Student: The target is the addiction module antidote protein from Candidatus Erwinia dacicola, possibly one domain of it: MTNKFNNQQEIVEYLNLQAESGYHRVLIAAIRTVVRDKGVDPVAREACMTIDEVGSTLSGKTEPSFSAILKITKALRLKLHFTIA
The starting binder is an antibody Fv, heavy chain then light chain: VH: QVQLVQSGAEVKKPGSSVKVSCKASGGSFSNLAISWVRQAPGQGLEWMGWIIAKYRKTNYAQKFQGRVIITADESSNTAYMELNSLKSEDTAVYYCAKLFFYQYENSGEITFGALDIWGQGTMVTVSS VL: DIVLTQTPLSLPVSLGDQASISCRSSQSLVDSNGSNYLHWYLQKPGQSPKLLIYKASLQYSGVPDRFSGSGSGTDFTLKISRVEAEDLGVYFCSQTFQKGTITFGAGTKLELK

The two are predicted to dock like this:
Amino acid sequence: MTNKFNNQQEIVEYLNLQAESGYHRVLIAAIRTVVRDKGVDPVAREACMTIDEVGSTLSGKTEPSFSAILKITKALRLKLHFTIA
Amino acid sequence: QVQLVQSGAEVKKPGSSVKVSCKASGGSFSNLAISWVRQAPGQGLEWMGWIIAKYRKTNYAQKFQGRVIITADESSNTAYMELNSLKSEDTAVYYCAKLFFYQYENSGEITFGALDIWGQGTMVTVSS
Amino acid sequence: DIVLTQTPLSLPVSLGDQASISCRSSQSLVDSNGSNYLHWYLQKPGQSPKLLIYKASLQYSGVPDRFSGSGSGTDFTLKISRVEAEDLGVYFCSQTFQKGTITFGAGTKLELK
């Protein structure tokens, strides 16, 4: 609730900021924040996942499958992109 | 994750120069923007400038234009800040910090965010 | 240059108090998409500054939920719902609206009464 995203560009920049400064768990927590802002229900539906599956994937308690992360990011209308280091 | 480690404290005479190093580890140096910020004793934070390593593009605060040179050495993953013509008022802790930026591929637009990772600081004392 | 004015400059508190810090900008920091290029940092005694809030309201990783940022355009607020001992130090607002030109507010010292 306190993290309100004003546009899709802000989501992209936020996720990339968190990915740069932290471990994979930092990125997972950032994705969780975006999902909370968008609503867990519509994201789960778009990802073809249950609410419980989305919650467990983003909980930080377990190592999520890469497939689950890709489904969630696609549901957030994000495209994975790699740059040369 | 990126870590920034700075060179040690320095004592300088008025009129001389100082060159502080900032070594980055744990990430791609060429994709980093490194900003320099100083803090005089008991005072606030003062931005000096930044460099985007892969473009060798710099931006300097007006106050320091002409006295500061910020460079990057990709072979050593190190950024440098050189401040010339030192005065007693330049006594401060000098920080390097990672400046978040994002470049949009289609437009080429670069946006700037916050200073997310900071070095430990380098005390520079200017006295006779 | 964009000037950031923080109030108060010193904020004495008791642990458990709510604290509120203001940052006012001489120019608007919101872009056409509604994003505000104002950030908050905490510098604890003897330490480097640390990022708390990104773009007015977005919590940086590892920042406790008791920290919240709000505001848009020229007026911004950082709130701490229940001050803890680890929150003591100097809070700075900073802007990056002006094409990566960075300015800081003068700081607000959060200290025990």
Where does it sit on the target?

Tutor: It covers the target's N-terminal loop, Met1 to Asn7, then the helical face running from Gln9 to Ser21, with Val26 and the C-terminal Ala85 at the edges. Three glutamates, Glu10, Glu13 and Glu20, make much of that face acidic. Heavy-chain Lys98 forms a salt bridge with Glu20, and light-chain Lys55 forms one with Glu13. Light-chain Leu58 covers Asn3, Phe5, Glu10 and Tyr14. Binder residues are counted sequentially along each chain. Everything here, structures and outcomes alike, is what a structure prediction model expects, not a measurement, and real binding may differ.

Student: Take a variant with four edits: heavy-chain p.Asn31Gly, and light-chain p.Gly34Leu, p.Ser35Arg and p.Ser57Thr. How does it fare?

Tutor: It ranks far worse than the starting design, which remains the parent sequence. In the parent, the Asn31 side chain hydrogen-bonds to the backbone of Ile84, the Gly34 backbone to Asn6, and Ser35 to Asn7 and Glu10; Ser57 only grazes the N-terminal loop. The variant's placement is too uncertain to read new contacts. Arg35 is much larger than serine, which may be hard to fit, but the four edits can't be separated.

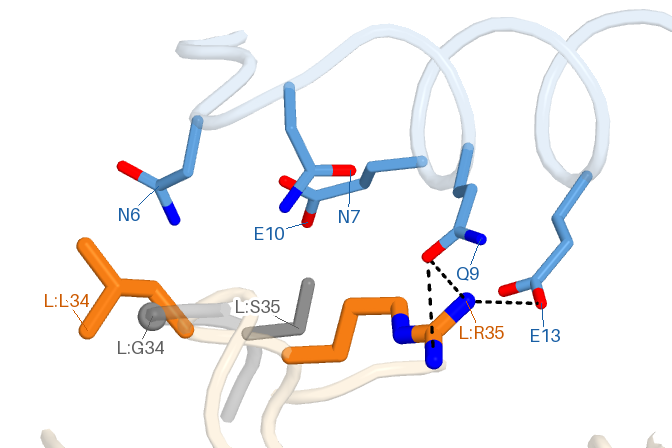
Light-chain p.Ser35Arg and p.Gly34Leu beside target Asn6, Asn7, Gln9, Glu10 and Glu13; the old side chains are gray, the new ones orange and the target's blue. These views use one predicted model apiece and draw its polar contacts as dashes; the discussion ignores those that don't recur across predictions.

Student: What about light-chain p.Ser61Asp alone, in CDR-L2?

Tutor: This edit is predicted to be severely damaging, so the parent sequence is unchanged. Ser61 lies against target Val26, and its backbone hydrogen-bonds to Gln18. With Asp61 the model no longer settles on a reliable arrangement. A likely reason is that a negative charge suits nonpolar Val26 poorly.

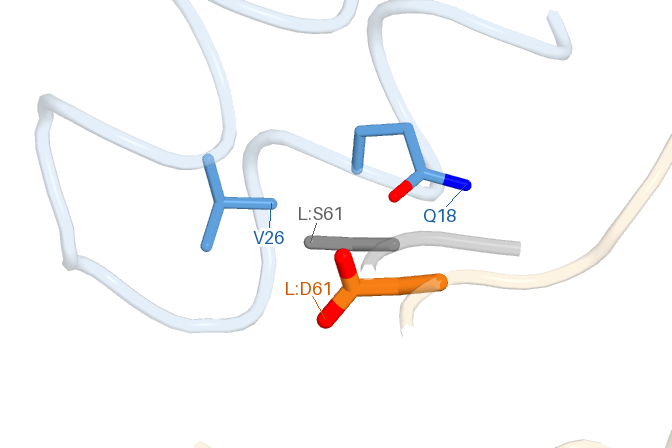
Light-chain p.Ser61Asp beside target Gln18 and Val26.

Student: Next, three CDR-H3 edits, heavy-chain p.Phe100Tyr, p.Tyr104Trp and p.Asp116Leu, together with light-chain p.Ser35Asn?

Tutor: The variant comes out far behind in the prediction, and the parent sequence stays. Phe100 covers Glu13, Asn16, Leu17 and Glu20; Tyr104 touches Gln9 and hydrogen-bonds to Glu13; Asp116 meets Leu17 but sits near the like-charged Glu20. Ser35 hydrogen-bonds to Asn7 and Glu10. None of the replacements has a dependable position, so the contacts don't say which edit does the harm.

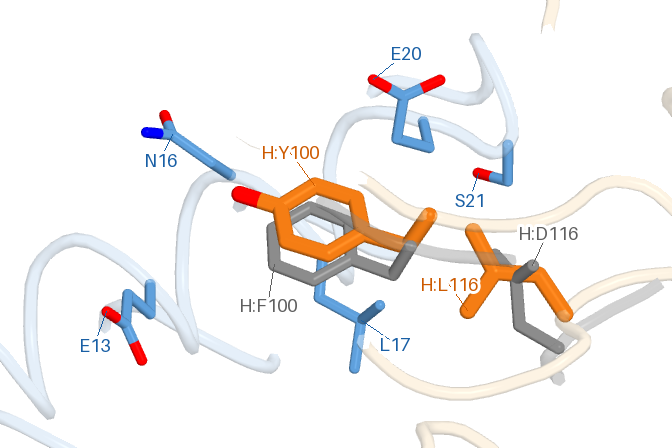
Heavy-chain p.Phe100Tyr and p.Asp116Leu beside target Glu13, Asn16, Leu17, Glu20 and Ser21.

Student: And light-chain p.Gln59Leu, also in CDR-L2?

Tutor: It comes out ahead, and becomes the parent sequence. Gln59 reaches the target through its backbone, with hydrogen bonds to Asn3 and Gln18. Leu59 keeps both, adds one to Tyr14, and its side chain now rests on Thr2. The gain probably reflects that added side-chain contact, at no cost to the backbone bonds.

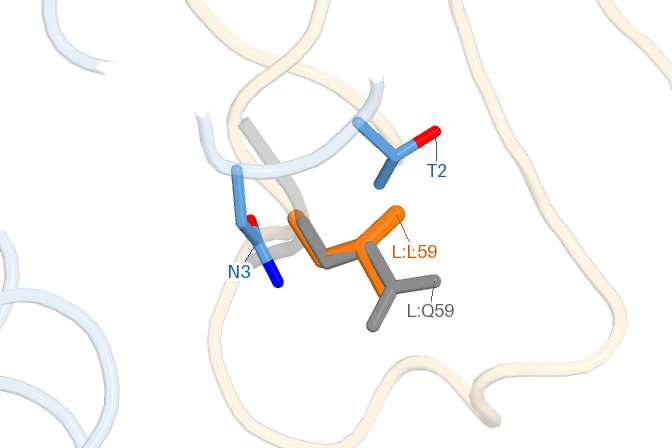
Light-chain p.Gln59Leu beside target Thr2 and Asn3.

Student: With Leu59 in place, what does heavy-chain p.Tyr104Ile do?

Tutor: It is predicted to be damaging, and is not carried forward. Tyr104 lies on Gln9 and hydrogen-bonds to Glu13, whereas Ile104 holds no steady contact with the target. Hydrogen bonds from heavy-chain Gln1, Ser28 and Asn31 disappear too. Isoleucine has no hydroxyl to replace tyrosine's, which plausibly contributes.

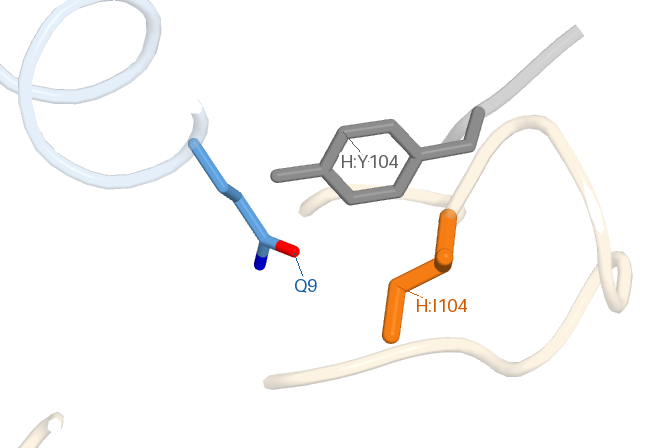
Heavy-chain p.Tyr104Ile beside target Gln9, with the old binder laid onto the new pose.

Student: Heavy-chain p.Ser28Phe, in CDR-H1?

Tutor: This one ranks better and is the new parent sequence, now carrying Phe28 and Leu59. Ser28 touches Ala85 and hydrogen-bonds to its backbone. Phe28 gives up that bond but still covers Ala85, and the Asn31 bond to Ile84 is lost as well. The larger nonpolar side chain may suit the alanine enough to outweigh those losses.

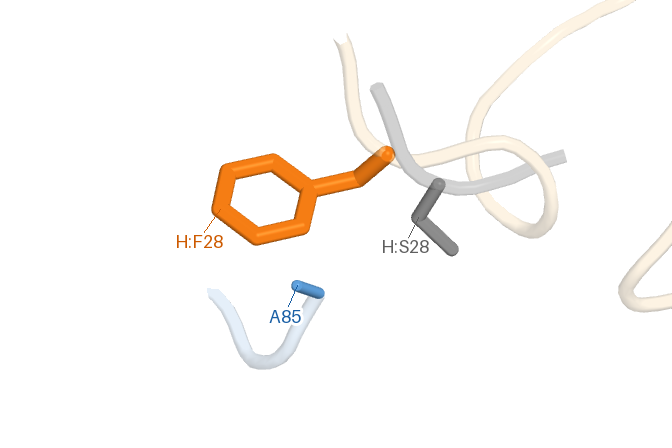
Heavy-chain p.Ser28Phe beside target Ala85.

Student: Light-chain p.Lys55Arg keeps the positive charge. What is the outcome?

Tutor: It is expected to be a much weaker binder, so Lys55 stays. Arg55 retains the salt bridge with Glu13 and the contact with Glu10, and even touches Glu13 more broadly. Elsewhere, heavy-chain Glu105 loses its hydrogen bond to His81, light-chain Asn33 its bond to Gln9, and the Leu59 backbone its bond to Gln18. The contacts at position 55 itself don't explain so large a drop.

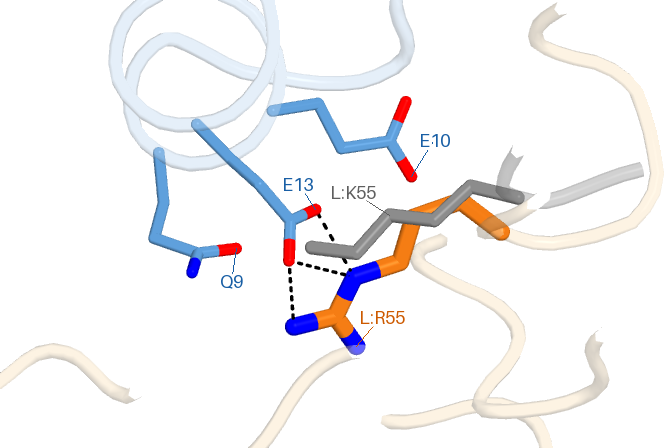
Light-chain p.Lys55Arg beside target Gln9, Glu10 and Glu13.

Student: Four light-chain edits together: p.Gly34Phe, p.Ser57Gly, p.Leu58Arg and p.Tyr60Phe?

Tutor: The combination ranks far worse, leaving the parent sequence as it was. Before the edits, the Gly34 and Ser57 backbones bond to Asn6 and Asn3, Leu58 covers Asn3, Phe5, Glu10 and Tyr14, and Tyr60 rests on Leu17. Afterwards no contact can be trusted. Swapping Leu58 for a charged arginine plausibly disturbs the nonpolar contact with Phe5, though its share of the damage is unknown.

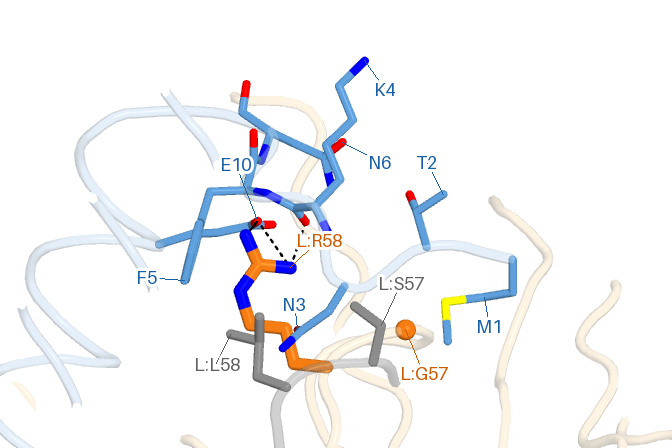
Light-chain p.Leu58Arg and p.Ser57Gly beside target Met1, Thr2, Asn3, Lys4, Phe5, Asn6 and Glu10.

Student: Now heavy-chain p.Asp116Tyr as a single edit?

Tutor: It ranks worse than the parent sequence, which is kept. Locally the exchange looks favorable: Asp116 sits close to Glu20 with the same charge, while Tyr116 covers Leu17 and Glu20 and hydrogen-bonds to Glu20. But Phe100 loses its contact with Glu20, Tyr102 lets go of Asn16, and Tyr104 loses its bond to Glu13. Those losses among its CDR-H3 neighbors may offset the local gain.

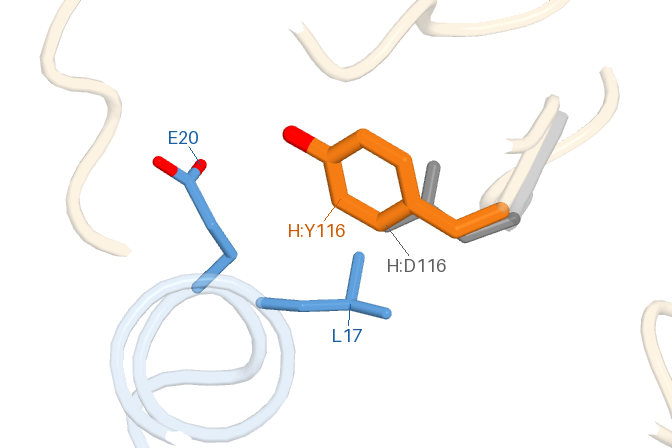
Heavy-chain p.Asp116Tyr beside target Leu17 and Glu20.

Student: Back to position 104, with heavy-chain p.Tyr104Leu?

Tutor: The prediction puts it far behind, and Tyr104 remains. Leu104 still lies on Gln9, but the hydrogen bond to Glu13 is gone. So are the bonds from heavy-chain Glu105 to His81 and light-chain Asn33 to Gln9. As with isoleucine, the missing hydroxyl is a reasonable suspect.

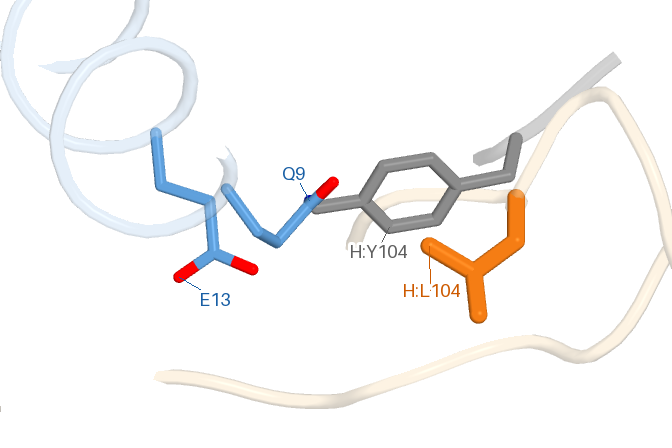
Heavy-chain p.Tyr104Leu beside target Gln9 and Glu13.

Student: Then heavy-chain p.Tyr104Phe, which keeps the aromatic ring?

Tutor: It is also predicted to be strongly damaging, and the parent sequence holds. Phe104 stays against Gln9 and loses only the hydrogen bond to Glu13 at its own position. Nearby, Phe100 no longer touches Glu20, and Tyr102 trades Glu13 and Asn16 for Gln9. Since the ring is kept, this edit points more directly to the hydroxyl.

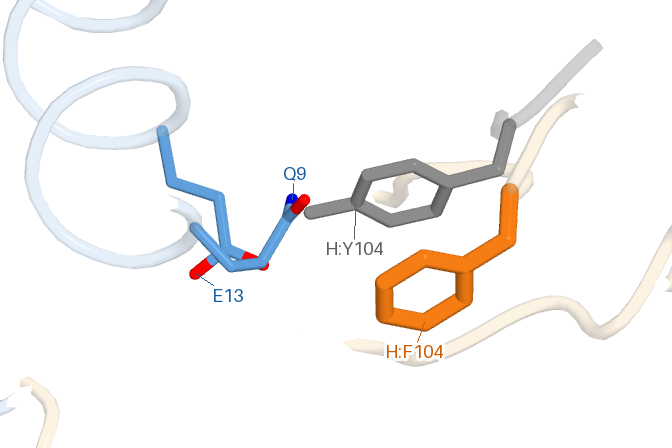
Heavy-chain p.Tyr104Phe beside target Gln9 and Glu13.

Student: Heavy-chain p.Phe28Asn, p.Asn31Phe and p.Tyr104Arg, with light-chain p.Leu58Ile?

Tutor: This variant ranks far worse and changes nothing in the parent sequence. There, Phe28 and Asn31 both touch Ala85, Tyr104 bonds to Glu13, and Leu58 covers Asn3, Phe5, Glu10 and Tyr14. The variant's own contacts are too uncertain to interpret. Losing the Tyr104 hydroxyl may again matter, but the edits arrive together and none can be blamed alone.

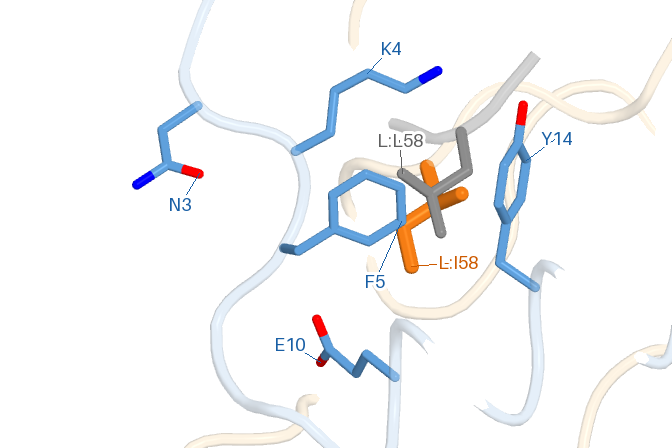
Light-chain p.Leu58Ile beside target Asn3, Lys4, Phe5, Glu10 and Tyr14.

Student: Light-chain p.Ser57Asn?

Tutor: It is predicted to be tolerated, ranking about level with the parent sequence, which is retained. The backbone-to-backbone bond with Asn3 survives. The longer, polar Asn57 side chain also touches Met1 and hydrogen-bonds to the backbones of Met1 and Lys4, while heavy-chain Glu105 loses its bond to His81. The extra contacts bring no predicted benefit, and the reason is unclear.

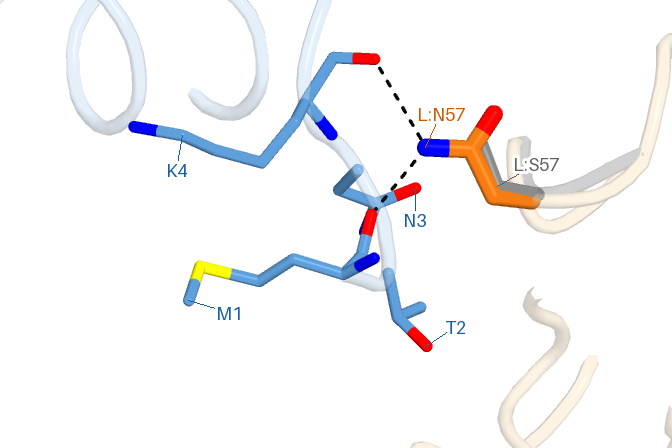
Light-chain p.Ser57Asn beside target Met1, Thr2, Asn3 and Lys4.

Student: Heavy-chain p.Phe100Ser and p.Asp116Tyr, combined with light-chain p.Tyr60Leu and p.Ser61His?

Tutor: The four together come out ahead, and the variant becomes the parent sequence. Ser100 merely grazes Leu17, giving up Phe100's broad contact. Tyr116 covers Leu17 and Glu20 and hydrogen-bonds to Glu20. Leu60 swaps Tyr60's contact with Leu17 for a marginal one with Gln18, and His61 loses the backbone bond to Gln18 but rests on Val26. Tyr104 again loses its bond to Glu13. Tyr116 alone ranked worse beside Phe100, so its partners matter; the smaller Ser100 may accommodate it better, but no variant isolates that.

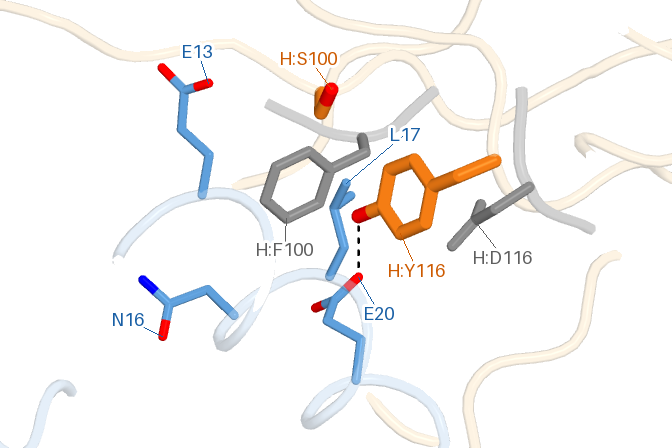
Heavy-chain p.Phe100Ser and p.Asp116Tyr beside target Glu13, Asn16, Leu17 and Glu20.

Student: On that background, light-chain p.Leu60Pro?

Tutor: It is predicted to be highly damaging, so Leu60 stays. Both residues barely meet Gln18. Heavy-chain Tyr102, Tyr104 and Thr111 even gain contacts with Gln9, while light-chain Leu58 loses Tyr14. The contacts don't account for the size of the drop; proline's rigid backbone is a possible cause.

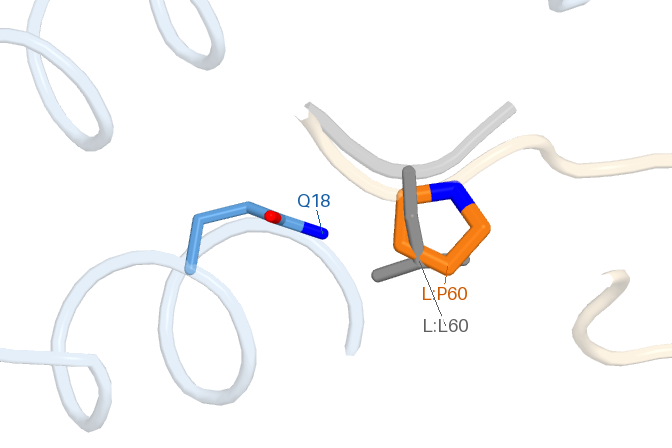
Light-chain p.Leu60Pro beside target Gln18.

Student: Which sequence stands at the end?

Tutor: The parent sequence just described is the overall best. It carries heavy-chain Phe28, Ser100 and Tyr116, and light-chain Leu59, Leu60 and His61. It ranks far better than the starting design, and its interface is modelled with confidence, though whether it binds is unknown.
Final heavy and light chains: VH: QVQLVQSGAEVKKPGSSVKVSCKASGGFFSNLAISWVRQAPGQGLEWMGWIIAKYRKTNYAQKFQGRVIITADESSNTAYMELNSLKSEDTAVYYCAKLSFYQYENSGEITFGALYIWGQGTMVTVSS VL: DIVLTQTPLSLPVSLGDQASISCRSSQSLVDSNGSNYLHWYLQKPGQSPKLLIYKASLLLHGVPDRFSGSGSGTDFTLKISRVEAEDLGVYFCSQTFQKGTITFGAGTKLELK

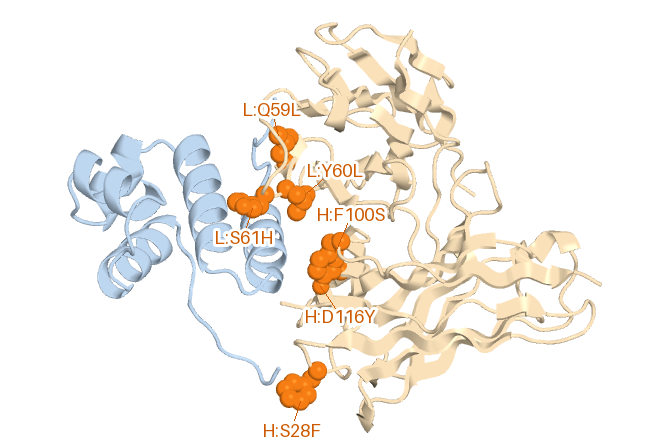
The whole final complex, target pale blue and binder pale orange, with the side chains that differ from the start as orange spheres.

Student: So what does this target want from a binder?

Tutor: The predictions favor matching each part of the surface. For the acidic helix, they favor light-chain Lys55 against Glu10 and Glu13; even arginine is predicted to be damaging there. Heavy-chain Lys98 keeps its salt bridge with Glu20 throughout the story's two endpoints, start and final. An uncharged, hydrogen-bonding Tyr116 also suits Glu20, but only ranks well alongside the other three edits it came with.

Around the N-terminal loop, they favor nonpolar side chains at light-chain 58 and 59: Leu58 over Asn3, Phe5 and Tyr14, and Leu59 on Thr2. Arginine or isoleucine at 58 appears only in poor combinations, so the evidence there is weaker. Position 57 tolerates serine or asparagine. At the edges, Phe28 suits Ala85, and position 61 should avoid aspartate near Val26; histidine is acceptable within the successful combination. Proline at 60 is best avoided.

Position 104 needs the most caution. Every replacement of tyrosine ranks worse, alone or in combination, yet the final design does without its Glu13 bond. The safer reading is to keep Tyr104 without treating that one bond as essential. More broadly, a good local contact is not enough if neighboring contacts fall away.